Reading a minibinder interface through its substitutions

The target is a protein translation elongation factor from Thermoplasmatales, possibly a single domain of it.

Target sequence: MIKNVTVFTYDAADFLKVVAKKGTESDITLYHRKDGENVYTFLSPSRFPEKVSSLTDAMYPADIAVVNADMINRDFGEVVVAMDLMGISRGYFLVSSPA

Starting minibinder sequence: MAARPFEGRSALLRLYFEKLGEMRDEEAAREALAAFLRAARYFEEGRAEEALSELRRSKDILKPFLDLEIIEEFVEQLIERKRR

This is the structural model for those sequences.
């Protein structure tokens, strides 16, 4: 049985290039990974913060999130606020340091 | 680069306000978080106009932490999508 997982991602391009195959790039950037019976589609808001619909389009279809938490700035704040409004309550955050 | 799991309502949102509070004013950050959560509750209940009103009413409390133009526009786009 194929399980499809749609993942909102933020500031995660370096991670995604290692674990997934880059696809279409426009207002959002798509990355794809098939891992056994799981198919992952990663959505990155290519035009955020300049274009808010970039964020909306990347986040609306997502089940979980992978967000870079290395820089806790205003843009990060807007992303996590948007996640709260969308009800995205689980996923992973990425940090450069193991602490 | 390490990936760490998160789970729970508002987990990363609380992290954001906690970190900003540590850098500036912890009481102000707690007030801002509370103000946002009041608006988010309206939105969760399907009361999107009341959510926007709460954000606007709390502007002075929220502005140090969030760009409200971006947040309001995001909410407007969510309202538009739900109508379809």
């Amino acid at each position: 049985m194929i399980k499809n997982v749609t993942v909102f991602t933020y500031d995660a391009a370096d991670f995604l290039k290692v674990v997934a195959k880059k696809g279409t790039e426009s207002d959002i950037t798509l990355y794809h990974r098939k891992d056994g019976e799981n198919v992952y589609t990663f959505l990155s808001p290519s035009r955020f913060p300049e274009k808010v619909s970039s964020l909306t389009d990347a986040m609306y279809p997502a089940d979980i999130a992978v967000v870079n938490a290395d820089m806790i700035n205003r843009d990060f704040g807007e992303v996590v606020v948007a996640m709260d409004l969308m009800g995205i309550s689980r996923g992973y955050f990425l940090v450069s340091s193991p602490a | 680069m390490a990936a760490r799991p998160f789970e729970g309502r508002s987990a990363l949102l609380r992290l954001y306000f906690e970190k900003l509070g540590e850098m500036r004013d912890e009481e102000a950050a707690r007030e801002a978080l509370a103000a946002f959560l009041r608006a988010a509750r309206y939105f969760e209940e399907g009361r999107a106009e009341e959510a926007l009103s709460e954000l606007r009413r709390s502007k002075d409390i929220l502005k140090p932490f969030l760009d409200l133009e971006i947040i309001e526009e995001f909410v407007e786009q969510l309202i538009e999508r739900k109508r379809r």

Every structure and every effect on binding described here comes from computation, with no experiment behind it.

What happens if the binder's first helix receives Y16->F and L20->M? The calculation favors the pair, and it becomes the working design. Y16 lies against target I72, N73, F76, G77 and V80, and phenylalanine keeps all of these but the polar N73. At position 20, methionine rests against target I72, which leucine only grazes. A ring without a hydroxyl and a longer, flexible neighbor plausibly suit this largely nonpolar patch, though the credit cannot be divided between them.

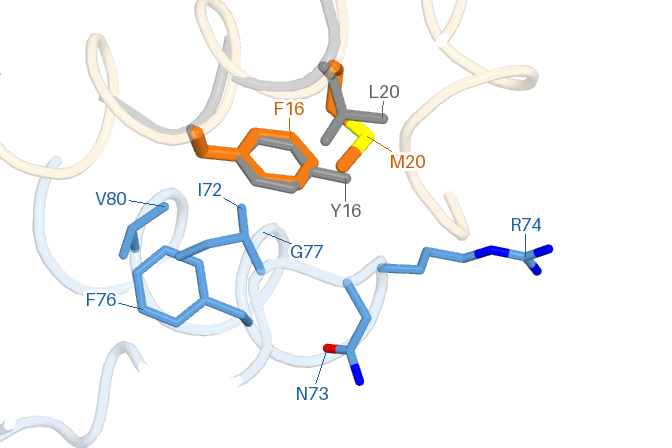
Y16->F and L20->M near target I72, N73, F76 and V80, with old side chains in gray, new ones in orange and target residues in blue. Here and below, any dashes link polar atoms that lie close in one sampled model; the description keeps to bonds found in a majority of the models.

How does the binder fare with F43->Y in its second helix and L66->N in the loop before its fourth? This trial is predicted to be very harmful. L66 covers target G77, E78 and V81, whereas asparagine leaves them for target R74. Tyrosine also keeps little of the contact between F43 and target L85. Both substitutions put polar groups where hydrocarbon meets the target, a likely source of the cost.

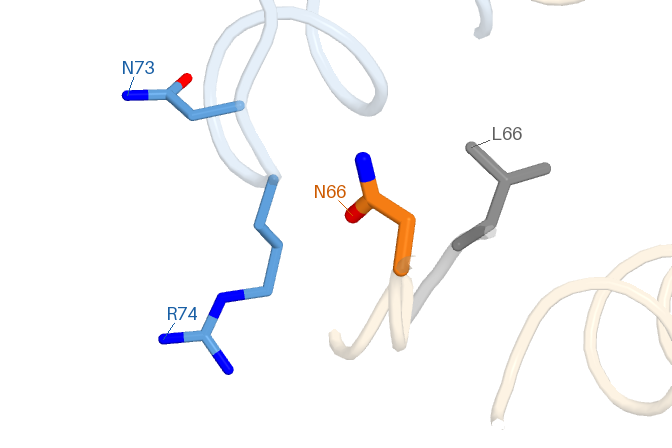
L66->N beside target N73 and R74, with the old binder laid onto the new pose.

Suppose L66->N comes instead with F36->A in the second helix, F65->H in the third and F74->V in the fourth? The calculation strongly disfavors the set. It cannot place this binder reliably, so only the old contacts can guide us. Binder F36 lies on target V81, D84 and L85, and binder F74 reaches target L55, T56, M59, A82, L85 and M86, while F65 hardly meets the target. Shrinking both well-engaged rings probably removes much of the nonpolar fit.

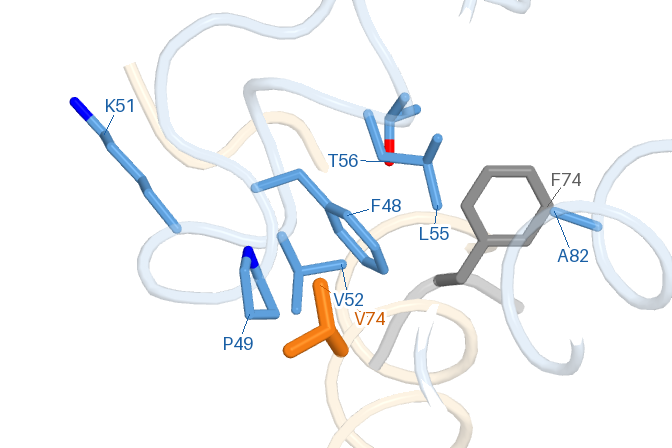
F74->V near target V52, L55, T56 and A82, with the variant laid onto the earlier design's pose.

What about two serines, R38->S in the binder's second helix and D67->S in the loop before the fourth? They are predicted to be harmful. Position 38 has no lasting contact with the target in either form. Serine at 67 preserves the backbone hydrogen bond to target E78 and removes a negative charge close to that glutamate, which ought to be welcome. Apart from binder M20 slipping off target I72, the contacts offer little explanation.

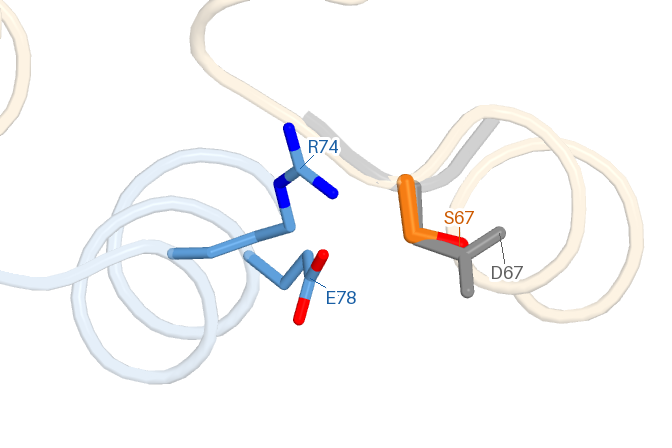
D67->S with target R74 and E78.

Now take L13->Y in the binder's first helix with F74->I in its fourth: what follows? The pair is heavily disfavored by the calculation. Tyrosine gains a hydrogen bond to target D84 but gives up leucine's contact with target V81. Isoleucine touches target V52, T56 and A82, no longer reaching L55, M59, L85 or M86. The hydrophobic hollow around position 74 seems to need more reach than a short, branched side chain offers, although the tyrosine may share the blame.

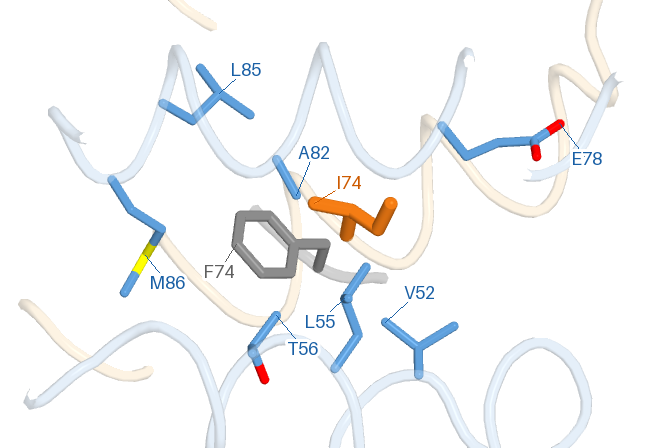
F74->I among target V52, L55, T56, A82, L85 and M86.

What does R81->F do alone, near the end of the binder's fourth helix? The calculation disfavors it. Both side chains lie against target T56 and Y60, but only arginine can form the salt bridge with target D57. Binder L78 also loses touch with target Y60. This edge of the site appears to reward a positive charge on a long stem more than an aromatic ring.

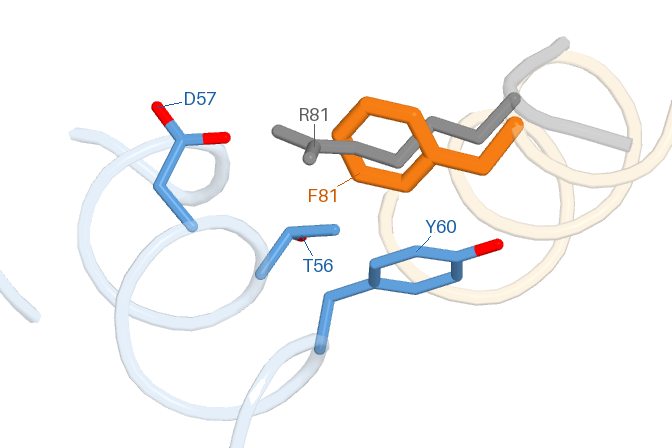
R81->F beside target T56, D57 and Y60.

Consider A2->L in the binder's strand and F65->Y in its third helix, together with the reversions F16->Y and M20->L. Where does that leave us? The combination is predicted to be harmful. L2 keeps the backbone hydrogen bond with target V95 and adds contact with target P98, while position 65 still only brushes target R74. In the first helix, Y16 misses target V80, and both L20 and K19 loosen from target I72. That agrees with the first trial, without isolating a cause.

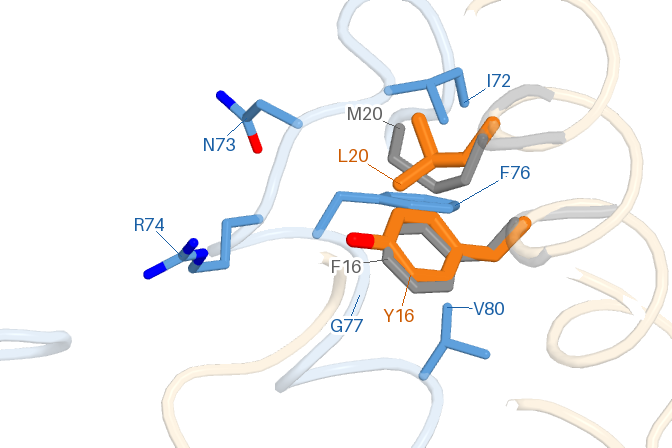
F16->Y and M20->L near target I72, F76, G77 and V80.

And if the only substitution is Q77->F, in the binder's fourth helix? The predicted harm is large. Glutamine sits against target S53 and T56 and hydrogen-bonds to the threonine. Phenylalanine still touches T56, but loses both S53 and the bond. Nearby, binder F74 loses target M59 and binder L78 loses target Y60. These small hydroxyl-bearing target residues seem to call for a polar partner, and the rigid ring may also unsettle the helix's fit.

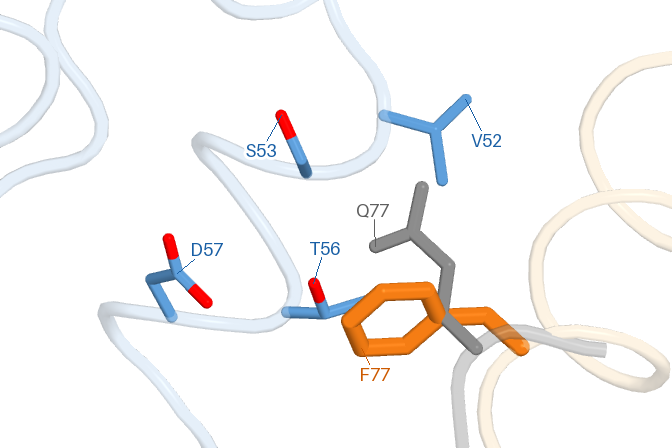
Q77->F with target V52, S53, T56 and D57.

What comes of L13->I, F16->Y, F43->Y and E73->Q, spread over the binder's first, second and fourth helices? Together they are disfavored by the calculation. Yet I13 still meets target V80, V81 and D84, Y43 meets L85, and Q73 meets V52, while Y16 adds target N73. Binder M20 does lose target I72, but the contacts hardly account for the result. Similar side chains with the same neighbors need not be equivalent.

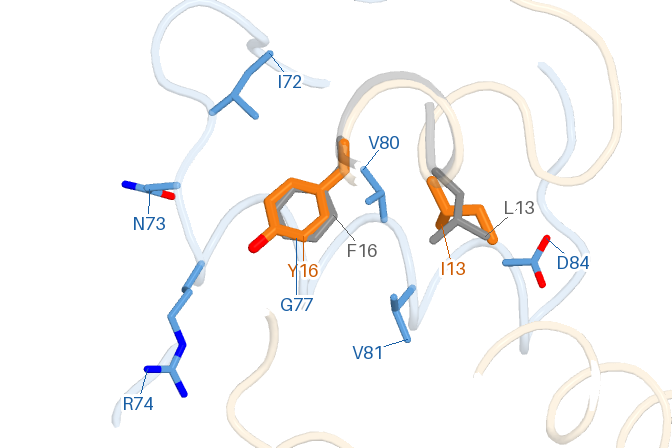
F16->Y and L13->I near target I72, N73, V80, V81 and D84.

How about F43->Y in the binder's second helix, paired with Q77->R in its fourth? This trial is predicted to be harmful. Y43 stays on target L85. Arginine spans target V52, S53 and T56, but lacks glutamine's hydrogen bond to T56, and binder R81 loses its own contact with that threonine. Both replacements for Q77 thus sacrifice the same bond, which suggests that it matters, although the tyrosine could contribute here.

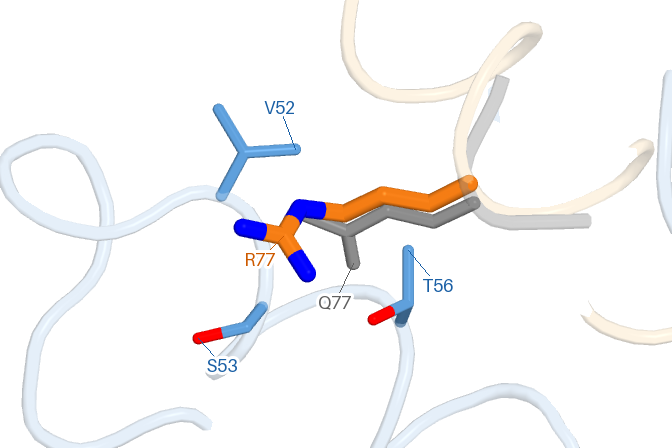
Q77->R beside target V52, S53 and T56.

What is the effect of K82->A, at the tail of the binder's fourth helix? It is predicted to be harmless but brings no gain, so the lysine stays. Neither residue makes persistent contact with the target, and alanine is comfortable in a helix, so there is presumably little to lose.

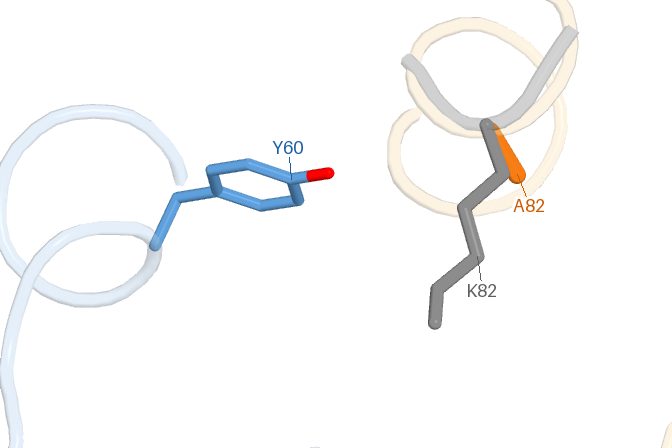
K82->A with target Y60.

What of I70->L, early in that same binder helix? The calculation has no real preference, and isoleucine is retained. Leucine keeps the contacts with target V52 and E78 and extends to target F48 and P49, while binder F74 loses target M59. Either aliphatic shape seems to serve, and touching more residues does not by itself improve a design.

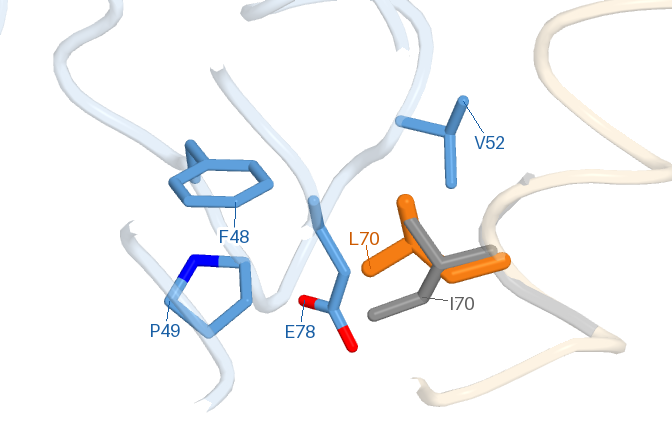
I70->L among target F48, P49, V52 and E78.

Suppose the binder takes R4->K in its strand, L12->M in its first helix, and I71->M and L78->P in its fourth? The calculation disfavors this sharply and yields no trustworthy complex. In the working design, R4 pairs with target F93, L12 touches target V67, V80 and F93, I71 lies on target E78 and V81, and L78 meets target Y60 and M86. Proline is the natural suspect, since it lacks the amide hydrogen a helix needs, but it is not tested alone.

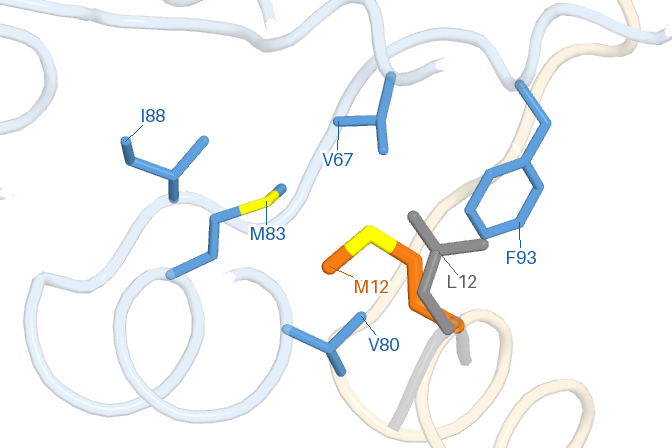
L12->M near target V67, V80, M83, I88 and F93.

What happens with F16->L in the binder's first helix, D67->K in the loop before the fourth, and I71->L and F74->R within the fourth? The set is predicted to be severely harmful. No dependable placement emerges, so we must reason from the working design. Lysine might complement target E78, but position 16 loses its ring beside target F76, and arginine would bring a charge among target L55, M59, L85 and M86. That buried charge is a plausible culprit, though unproven.

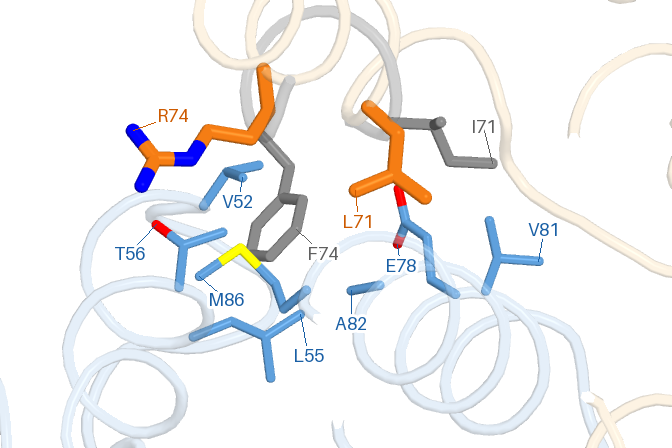
F74->R and I71->L near target L55, E78, V81, A82 and M86.

What about M1->S, at the very start of the binder? This substitution is predicted to be helpful and joins the working design. Methionine lies against target L94 and V95, whereas serine touches target S96. A small polar residue may suit an exposed chain end, but the contacts alone do not explain the gain.

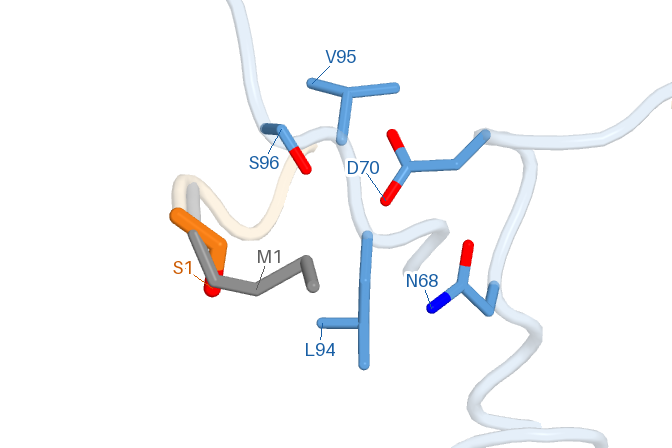
M1->S near target L94, V95 and S96.

Next come R4->Q in the binder's strand, E7->D and G8->S in the following loop, and L12->G in the first helix. How do they fare? The calculation favors them, and all four are carried forward. Q4 and S8 preserve the backbone hydrogen bonds with target F93 and S89. However, Q4 loses arginine's bond to the backbone of target P98, D7 only skims target R90, and G12 gives up most of leucine's hydrophobic contact. Meanwhile binder R9 gains target S89 and binder L15 gains target F76. Perhaps the helix settles differently with less bulk, but no single substitution can claim the benefit.

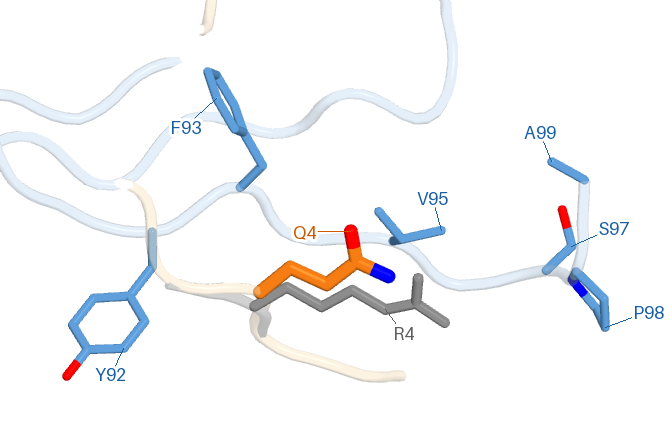
R4->Q near target Y92, F93, V95 and P98.

What does R9->Q do in that binder loop? It leaves the prediction essentially unchanged and is not adopted. Glutamine keeps the hydrogen bond to the backbone of target D84, loses the salt bridge to its side chain, and rests against target D84 and G87 instead of S89. Unlike the charge on binder R81, this one appears dispensable.

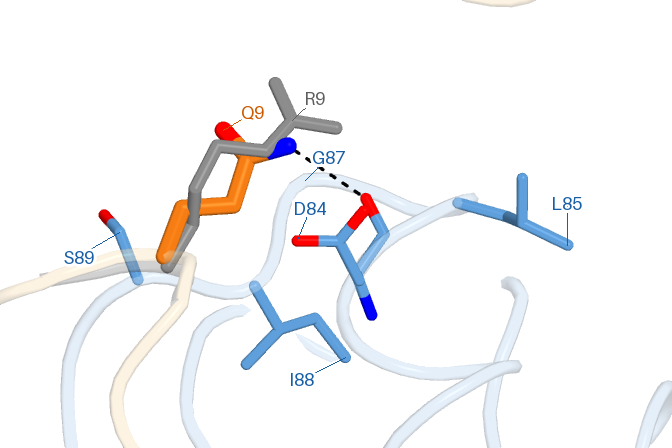
R9->Q beside target D84, G87 and S89.

The best design overall therefore carries M1->S, R4->Q, E7->D, G8->S, L12->G, Y16->F and L20->M. The calculation strongly favors it over the starting binder and models its interface with confidence.

Final sequence: SAAQPFDSRSAGLRLFFEKMGEMRDEEAAREALAAFLRAARYFEEGRAEEALSELRRSKDILKPFLDLEIIEEFVEQLIERKRR

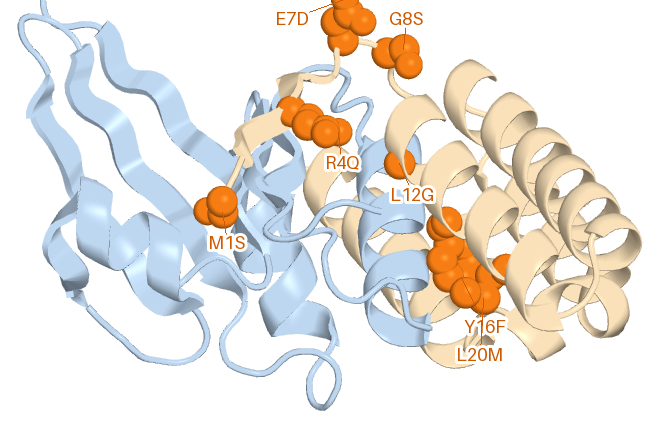
The whole final complex, with the target in pale blue, the binder in pale orange and side chains that differ from the start as orange spheres.

So what does this target want? The predictions favor a binder strand whose positions 2, 4, 6 and, just beyond it, 8 make backbone hydrogen bonds with target V95, F93, G91 and S89, with binder F6 nestled beside target M83. Small residues do well at binder position 1 and, in combination, at 12.

They also favor nonpolar cover for the target helix running from R74 to M86, supplied by binder L13, F16, F36, F43, L66 and I71, with leucine or isoleucine at 70. Binder F74 provides a large ring between that helix and target L55 and M59, supported by binder L78. At the polar rim, the preferences are glutamine at binder 77 for target T56 and arginine at binder 81 for target D57.

The clearest things to avoid, by these predictions, are aromatic replacements for those two polar residues. Shrinking or charging binder position 74, making 43 or 66 more polar, and putting proline in the fourth helix also look unwise, though that evidence comes only from combined substitutions.